# A minibinder on the surface of DivK

Let us begin with the surface that the binder covers. It belongs to DivK, the polar-differentiation response regulator of the Brucella/Ochrobactrum group. A helix presents a hydrophobic patch, with acidic side chains at both ends and a loop running alongside. Our 91-residue binder meets this surface mainly with its second and third helices. Nothing here rests on a binding measurement: the structures and the effects are all predictions.

The target sequence: MGIFAGDKTTVLVVEDEALLRLVAVGELEDAGIVTLEAENGSQALDILSCNRGIDIVFTDIDMPGGINGIELANIVREAYPHIRVIVVSGLSNIKNTALHETIPFYSKPYDMARIIQQMQALDRDAQPEAPLKSGI

The starting binder: QEEEEEEEEEEEDLIELAREAFLLFKKLMEKAKQTGPFSPANLDQIYNYLERMAREAYAAKKSSSGRRRSRLLRRMRRIRKALYEYLRALQ

In silico complex, binder last:
Amino acid sequence: MGIFAGDKTTVLVVEDEALLRLVAVGELEDAGIVTLEAENGSQALDILSCNRGIDIVFTDIDMPGGINGIELANIVREAYPHIRVIVVSGLSNIKNTALHETIPFYSKPYDMARIIQQMQALDRDAQPEAPLKSGI
Amino acid sequence: QEEEEEEEEEEEDLIELAREAFLLFKKLMEKAKQTGPFSPANLDQIYNYLERMAREAYAAKKSSSGRRRSRLLRRMRRIRKALYEYLRALQ
Repeated sequence: MGIFAGDKTTVLVVEDEALLRLVAVGELEDAGIVTLEAENGSQALDILSCNRGIDIVFTDIDMPGGINGIELANIVREAYPHIRVIVVSGLSNIKNTALHETIPFYSKPYDMARIIQQMQALDRDAQPEAPLKSGI
Repeated sequence: QEEEEEEEEEEEDLIELAREAFLLFKKLMEKAKQTGPFSPANLDQIYNYLERMAREAYAAKKSSSGRRRSRLLRRMRRIRKALYEYLRALQ
């Protein structure tokens, strides 16, 4: 059993291009984020099945085999609903894709620091000032 | 003494790694414009990272801990290796 760090966010980076994967990993590690790496959607699913501590899947749409990143994103949303998915693409046209509308998409070139800040800010804003007490 | 020599070598290694990485990337850009998997957006993503790494290498010379410098050195070596291997594969 691995040692969970408790407070650290773990991101699985899915990117088939080694150079782009290294860039994404470097940006995330600079922000104190723990990373795992996958070269394709199949490897990503294997890693997800073996690692319960992954909080975010960061995936490129433009992987070999067409739109594997979209399929991966939708599978993760359905099979791991507590894991957030972030999708990036070098293409400006993703209209009417099969990507579920709740999954955030960012065009390349993206600013990873800004993406991380937005995710961290949402988590801080999600801390309830006064959570709505439901009576059931 | 050896620690001082190691720090100077790490400092020089970082700067030399940055220079090598930019030279390799320039060659990659020339090849990739025609047939590579790198769109202009992907190339911009890589360039922006290399530029930031070079700025961090310079800043590490002035005040960074050995821990921070070692991490930066590792990243620069990895990206230089990836650039080199990519250029070889484009043959």

On the target, the patch consists of Leu19, Leu20, Leu22 and Val23. Glu17 lies at one end, and Glu27, Glu29 and Asp30 form a rim at the other, around Gly26. The neighboring loop carries Lys108, Pro109 and Tyr110. We compare each candidate with its parent, the best design up to that point. Mutated residues always belong to the binder.

## The target helix and its surroundings

We start on helix 2 with Tyr49 to Trp, which the calculation disfavors. The tyrosine lies across the target's Val23, Gly26 and Glu27, whereas with tryptophan the binder cannot be placed reliably. Glycine lets a ring come close to the helix, and perhaps the larger indole does not fit that space.

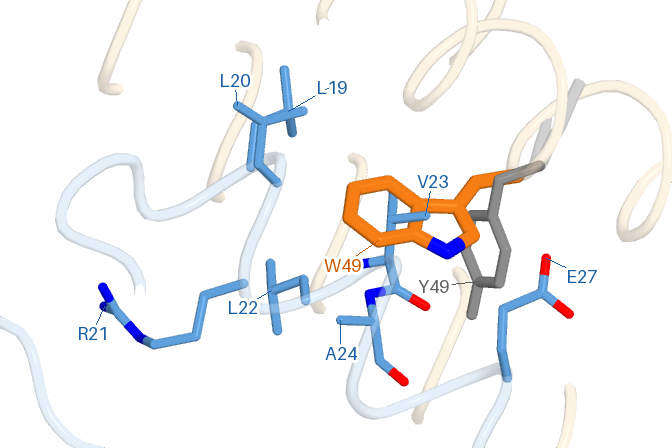
Tyr49 to Trp, laid onto the parent's pose near target Val23 and Glu27, with the old side chain gray, the new one orange and target residues blue. Only one of the repeated predictions is pictured each time, with dashes for its possible hydrogen bonds; the text follows the consensus of the predictions, so the two can differ.

On helix 3, Arg78 to Tyr scores below the parent. The arginine only grazes the target's Leu22 and Glu37, and the tyrosine settles against Leu22. Giving up a positive charge near Glu37 may cost more than that packing returns.

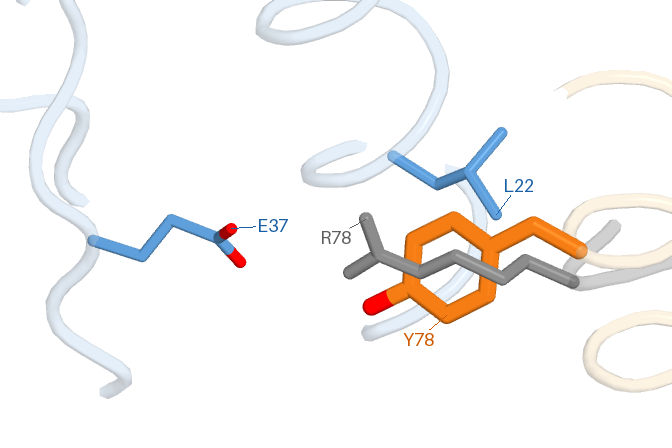
Arg78 to Tyr, with target Leu22 and Glu37.

Ala41 to Pro, early in helix 2, is computed to be unfavorable. The alanine rests against the target's Lys108, while the proline candidate has no dependable binding pose. Proline restricts the backbone and lacks an amide hydrogen, so it may distort this end of the helix.

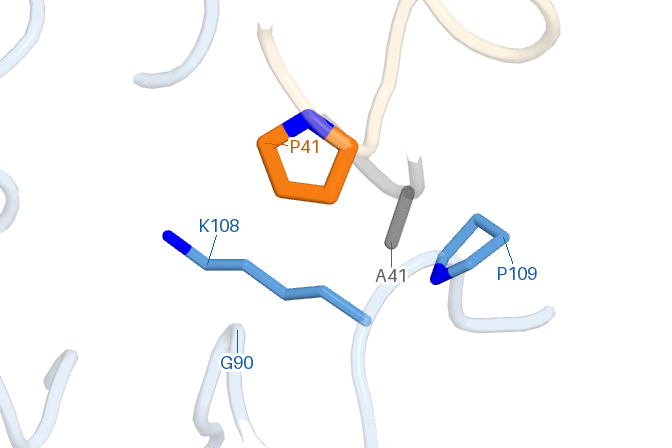
Ala41 to Pro, with target Gly90, Lys108 and Pro109.

Leu28 to Ile, in helix 1, leaves the score essentially unchanged. The leucine merely brushes the target's Leu19, and the isoleucine makes no lasting contact, so there seems little to lose. The starting design remains the parent.

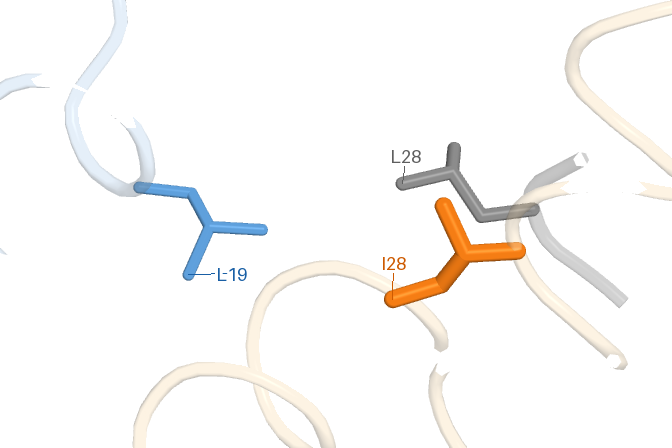
Leu28 to Ile, with target Leu19.

## Around the target's Glu17 and Lys108

Now take Tyr86 to Lys, on helix 3. The calculation favors it. The tyrosine leans on the target's Glu17 and hydrogen-bonds to it, and the lysine forms a salt bridge instead. A full positive charge is plausibly the better partner for this carboxylate. This candidate becomes the parent.

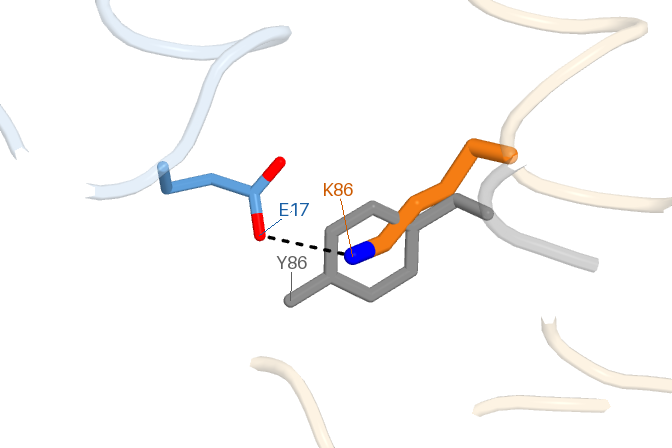
Tyr86 to Lys, with target Glu17.

Asn42 to Arg, on helix 2, is disfavored. Both side chains touch the target's Leu20, but arginine trades a hydrogen bond to Lys108 for a salt bridge to Asp60. Elsewhere, the binder's Arg78 engages target Leu22 and Glu37, while its Asp44 and Gln45 lose target Pro109, and Gln45 also loses its hydrogen bond to the Tyr110 backbone. The new salt bridges apparently do not repay the looser hold on the loop.

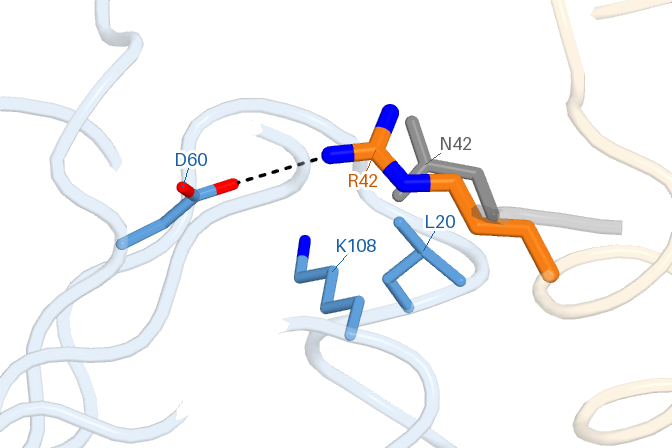
Asn42 to Arg, with target Leu20, Asp60 and Lys108.

Next door, Ala41 to Arg scores about level with the parent. Arginine keeps the contact with the target's Lys108, hydrogen-bonds to its backbone and reaches Gly90. The site evidently has room, but the extra contacts bring no clear gain, and we keep alanine.

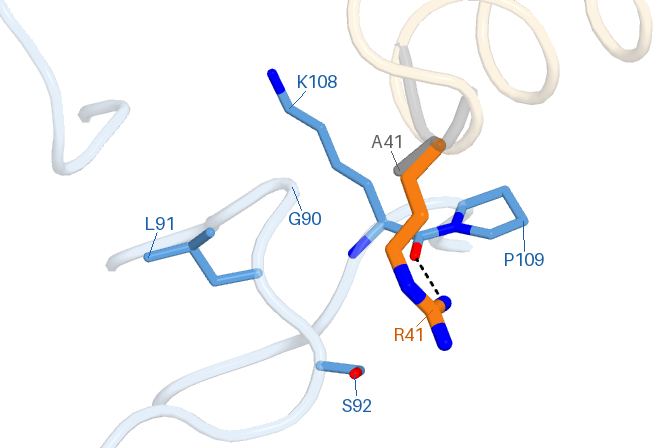
Ala41 to Arg, with target Gly90, Leu91, Ser92, Lys108 and Pro109.

## The acidic rim and the hydrophobic patch

This candidate combines Arg52 to Met and Glu56 to Lys on helix 2 with Ile79 to Phe on helix 3, and it scores above the parent. Met52 lies against the target's Glu27, where arginine made a salt bridge. Lys56 turns a like-charge encounter with target Asp30 into a salt bridge. Ile79 touches the target's Leu22 in the parent, whereas phenylalanine spans Leu19, Leu22 and Val23. The binder's Gln45 also gains target Leu20. Better charge matching and fuller coverage of the patch are both plausible causes, but we cannot divide the credit. All three mutations carry forward.

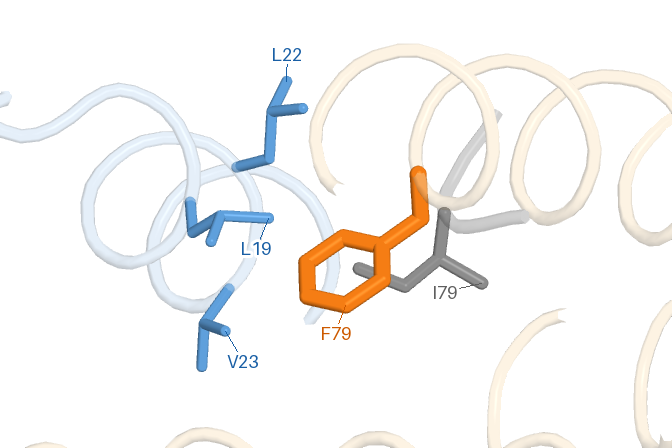
Ile79 to Phe, with target Leu19, Leu22 and Val23.

In the loop before helix 2, Phe38 to Asn is computed to be unfavorable. In this parent the ring sits against the target's Glu17, and asparagine finds no steady partner. The smaller, polar side chain probably leaves this edge uncovered.

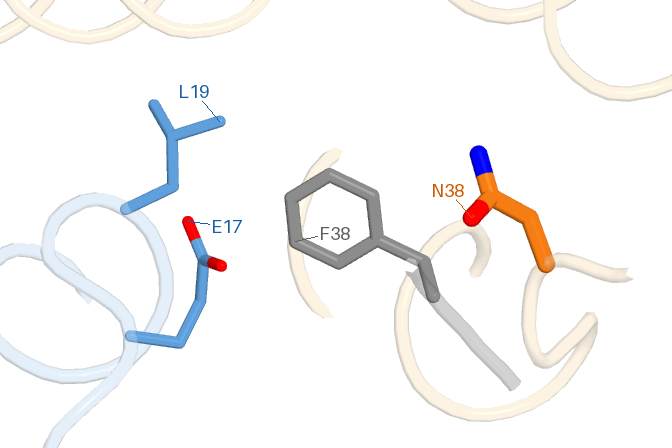
Phe38 to Asn, with target Glu17 and Leu19.

Phe79 to Gln scores below the parent. Where the ring covers the target's Leu19, Leu22 and Val23, glutamine hardly reaches Leu22. Other contacts shift too: the binder's Tyr49 gains target Leu22, and its Arg75 gains a hydrogen bond to the Gly26 backbone but loses Glu29. Binder Gln45 and Ala82 lose target Leu20 and Leu19, respectively. A polar amide seems a poor cover for this greasy surface.

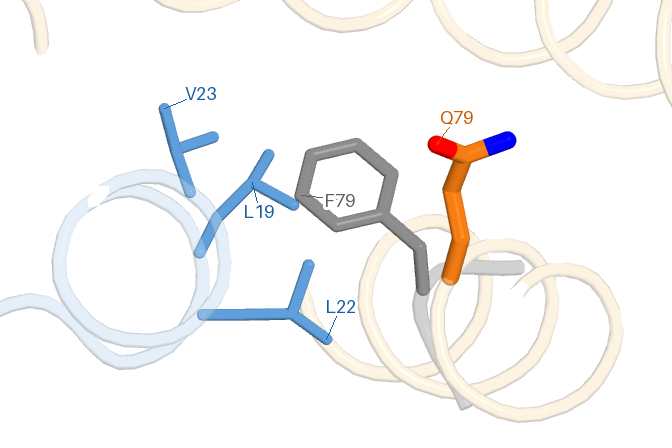
Phe79 to Gln, with target Leu19, Leu22 and Val23.

## Along the binder's second helix

With Asn48 to Leu, the calculation shows no real preference. Leucine turns a glancing touch on the target's Pro109 into proper packing, yet that appears to matter little. The parent stays.

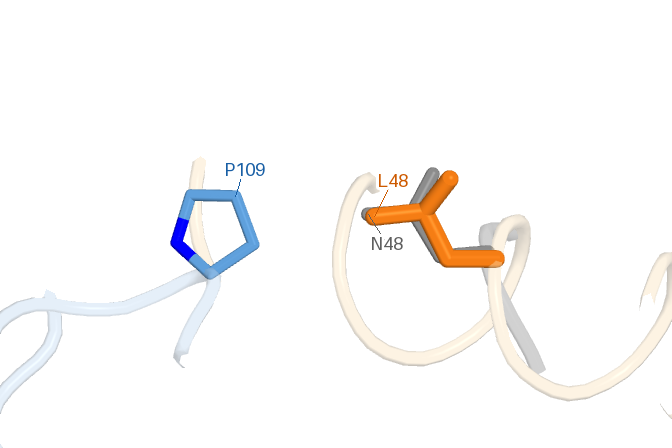
Asn48 to Leu, with target Pro109.

Asn42 to Ser comes together with Arg69 to Thr and Phe79 to Met, both on helix 3, and the combination is disfavored. Serine retains the target's Leu20 but loses the hydrogen bond to Lys108. Position 69 has no stable target contact before or after. Methionine keeps only Leu22 of the patch that phenylalanine covers. Either loss could matter, and this candidate does not separate the mutations.

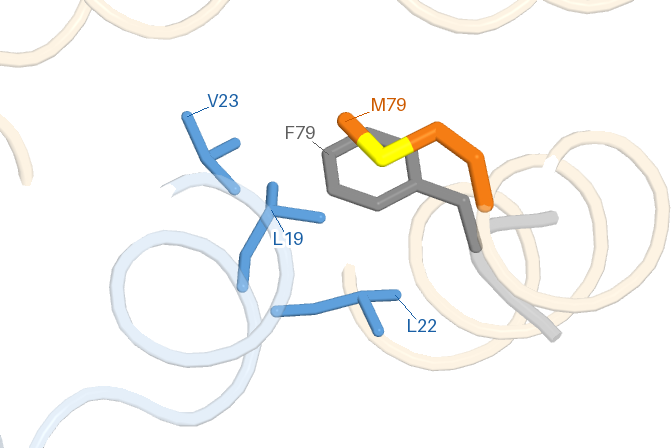
Phe79 to Met, with target Leu19, Leu22 and Val23.

Met52 to Lys is computed to be roughly neutral. Lysine lies against the target's Glu27 as methionine does, and adds a salt bridge. An exposed ion pair competes with water, which may explain the lack of gain. Methionine stays.

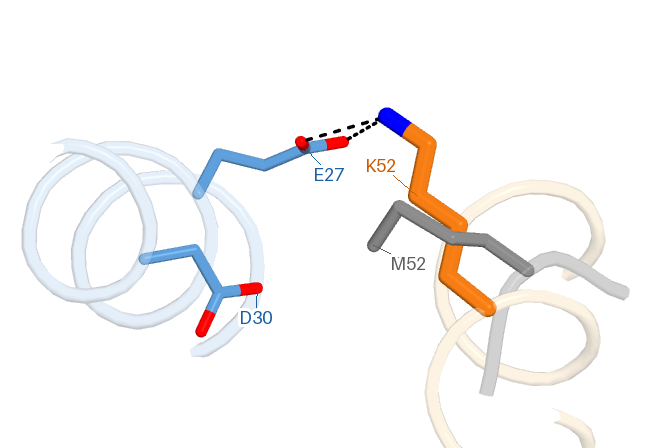
Met52 to Lys, with target Glu27 and Asp30.

What about Ile46 to Lys? It scores far below the parent. Lysine still touches the target's Leu19 and Leu20, and even forms a salt bridge with Glu17. But the binder's Phe38 loses target Glu17, and its Ala41 and Asn42 both lose target Lys108. The likely problem is a charge forced into a hydrophobic site, unsettling the contacts around it.

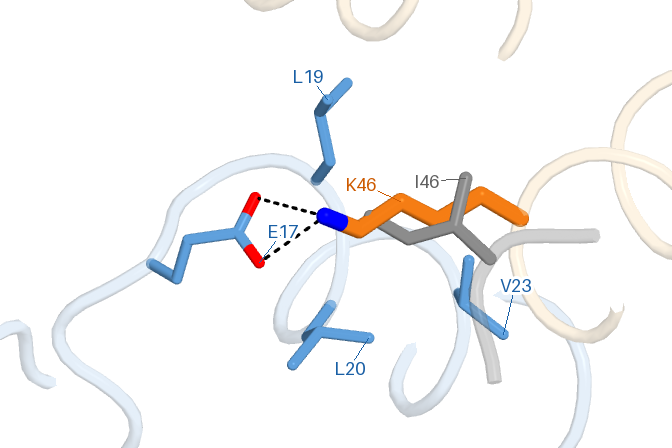
Ile46 to Lys, with target Glu17, Leu19, Leu20 and Val23.

## Along the binder's third helix

Arg75 to Val scores much the same as the parent. Arginine lies over the target's Gly26 and forms salt bridges with Glu29 and Asp30, while valine makes no persistent contact. This suggests that the arginine contributes little on balance, though it stays in the parent.

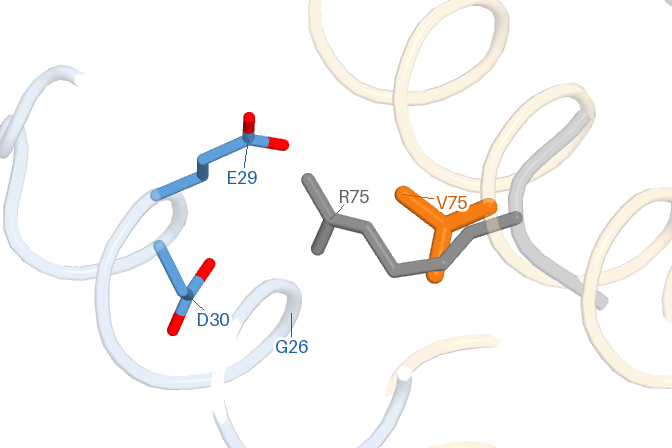
Arg75 to Val, with target Gly26, Glu29 and Asp30.

Phe79 to Trp is neither favored nor disfavored. The indole covers the same target residues, Leu19, Leu22 and Val23, although the binder's Ala82 loses target Leu19. Either ring seems to serve, and we retain phenylalanine.

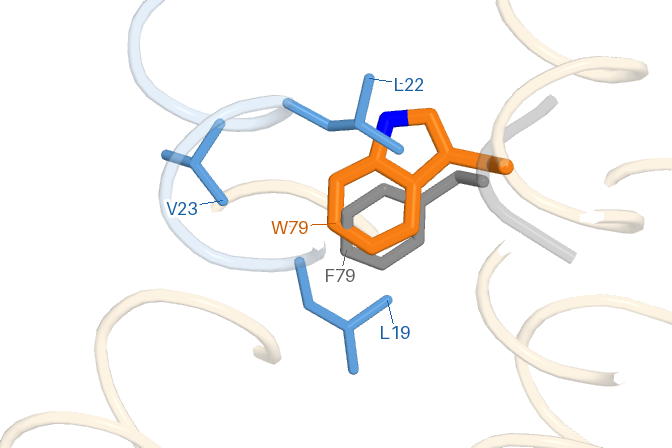
Phe79 to Trp, with target Leu19, Leu22 and Val23.

Arg75 to Gln is computed to be favorable. In place of arginine's salt bridges, glutamine hydrogen-bonds to the target's Glu29 and Asp30, and also to the backbone of Gly26. The binder's Arg74 now forms a salt bridge with Glu29. The compact amide may fit the rim better while letting its neighbor supply the charge. We keep this mutation.

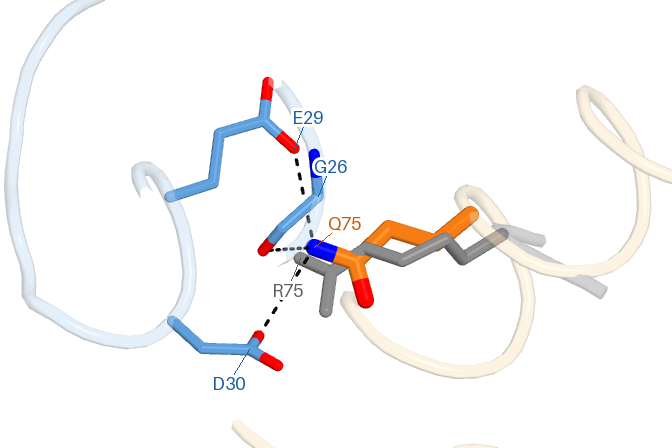
Arg75 to Gln, with target Gly26, Glu29 and Asp30.

## The whole interface

That candidate is the best overall. With Met52, Lys56, Gln75, Phe79 and Lys86, it scores far above the starting design, and its interface is predicted with confidence.

The final sequence: QEEEEEEEEEEEDLIELAREAFLLFKKLMEKAKQTGPFSPANLDQIYNYLEMMARKAYAAKKSSSGRRRSRLLRQMRRFRKALYEKLRALQ

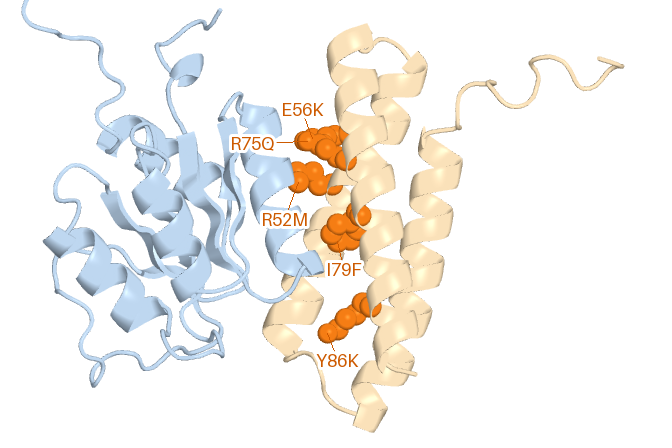
The final complex, with the target pale blue, the binder pale orange and the side chains that differ from the start as orange spheres.

So what does DivK want? Over its hydrophobic patch, the predictions favor a nonpolar side chain such as Ile at binder position 46 and an aromatic ring at 79, supported by Ala82 and Leu83. They prefer Tyr to Trp at 49, and Phe to Asn at 38. Against the target's loop, they favor keeping the hydrogen bonds made by the binder's Asn42 and Gln45.

At the acidic edges, the preferred design sets Lys86 against target Glu17, Lys56 against Asp30, Arg78 against Glu37 and Arg74 against Glu29. A neutral amide does best at binder position 75, and Met or Lys will do at 52.

The predictions argue against a charge at 46, a polar amide at 79, proline at 41, and arginine at 42. An added salt bridge is no guarantee of a gain, particularly when it comes at the expense of the patch or the loop.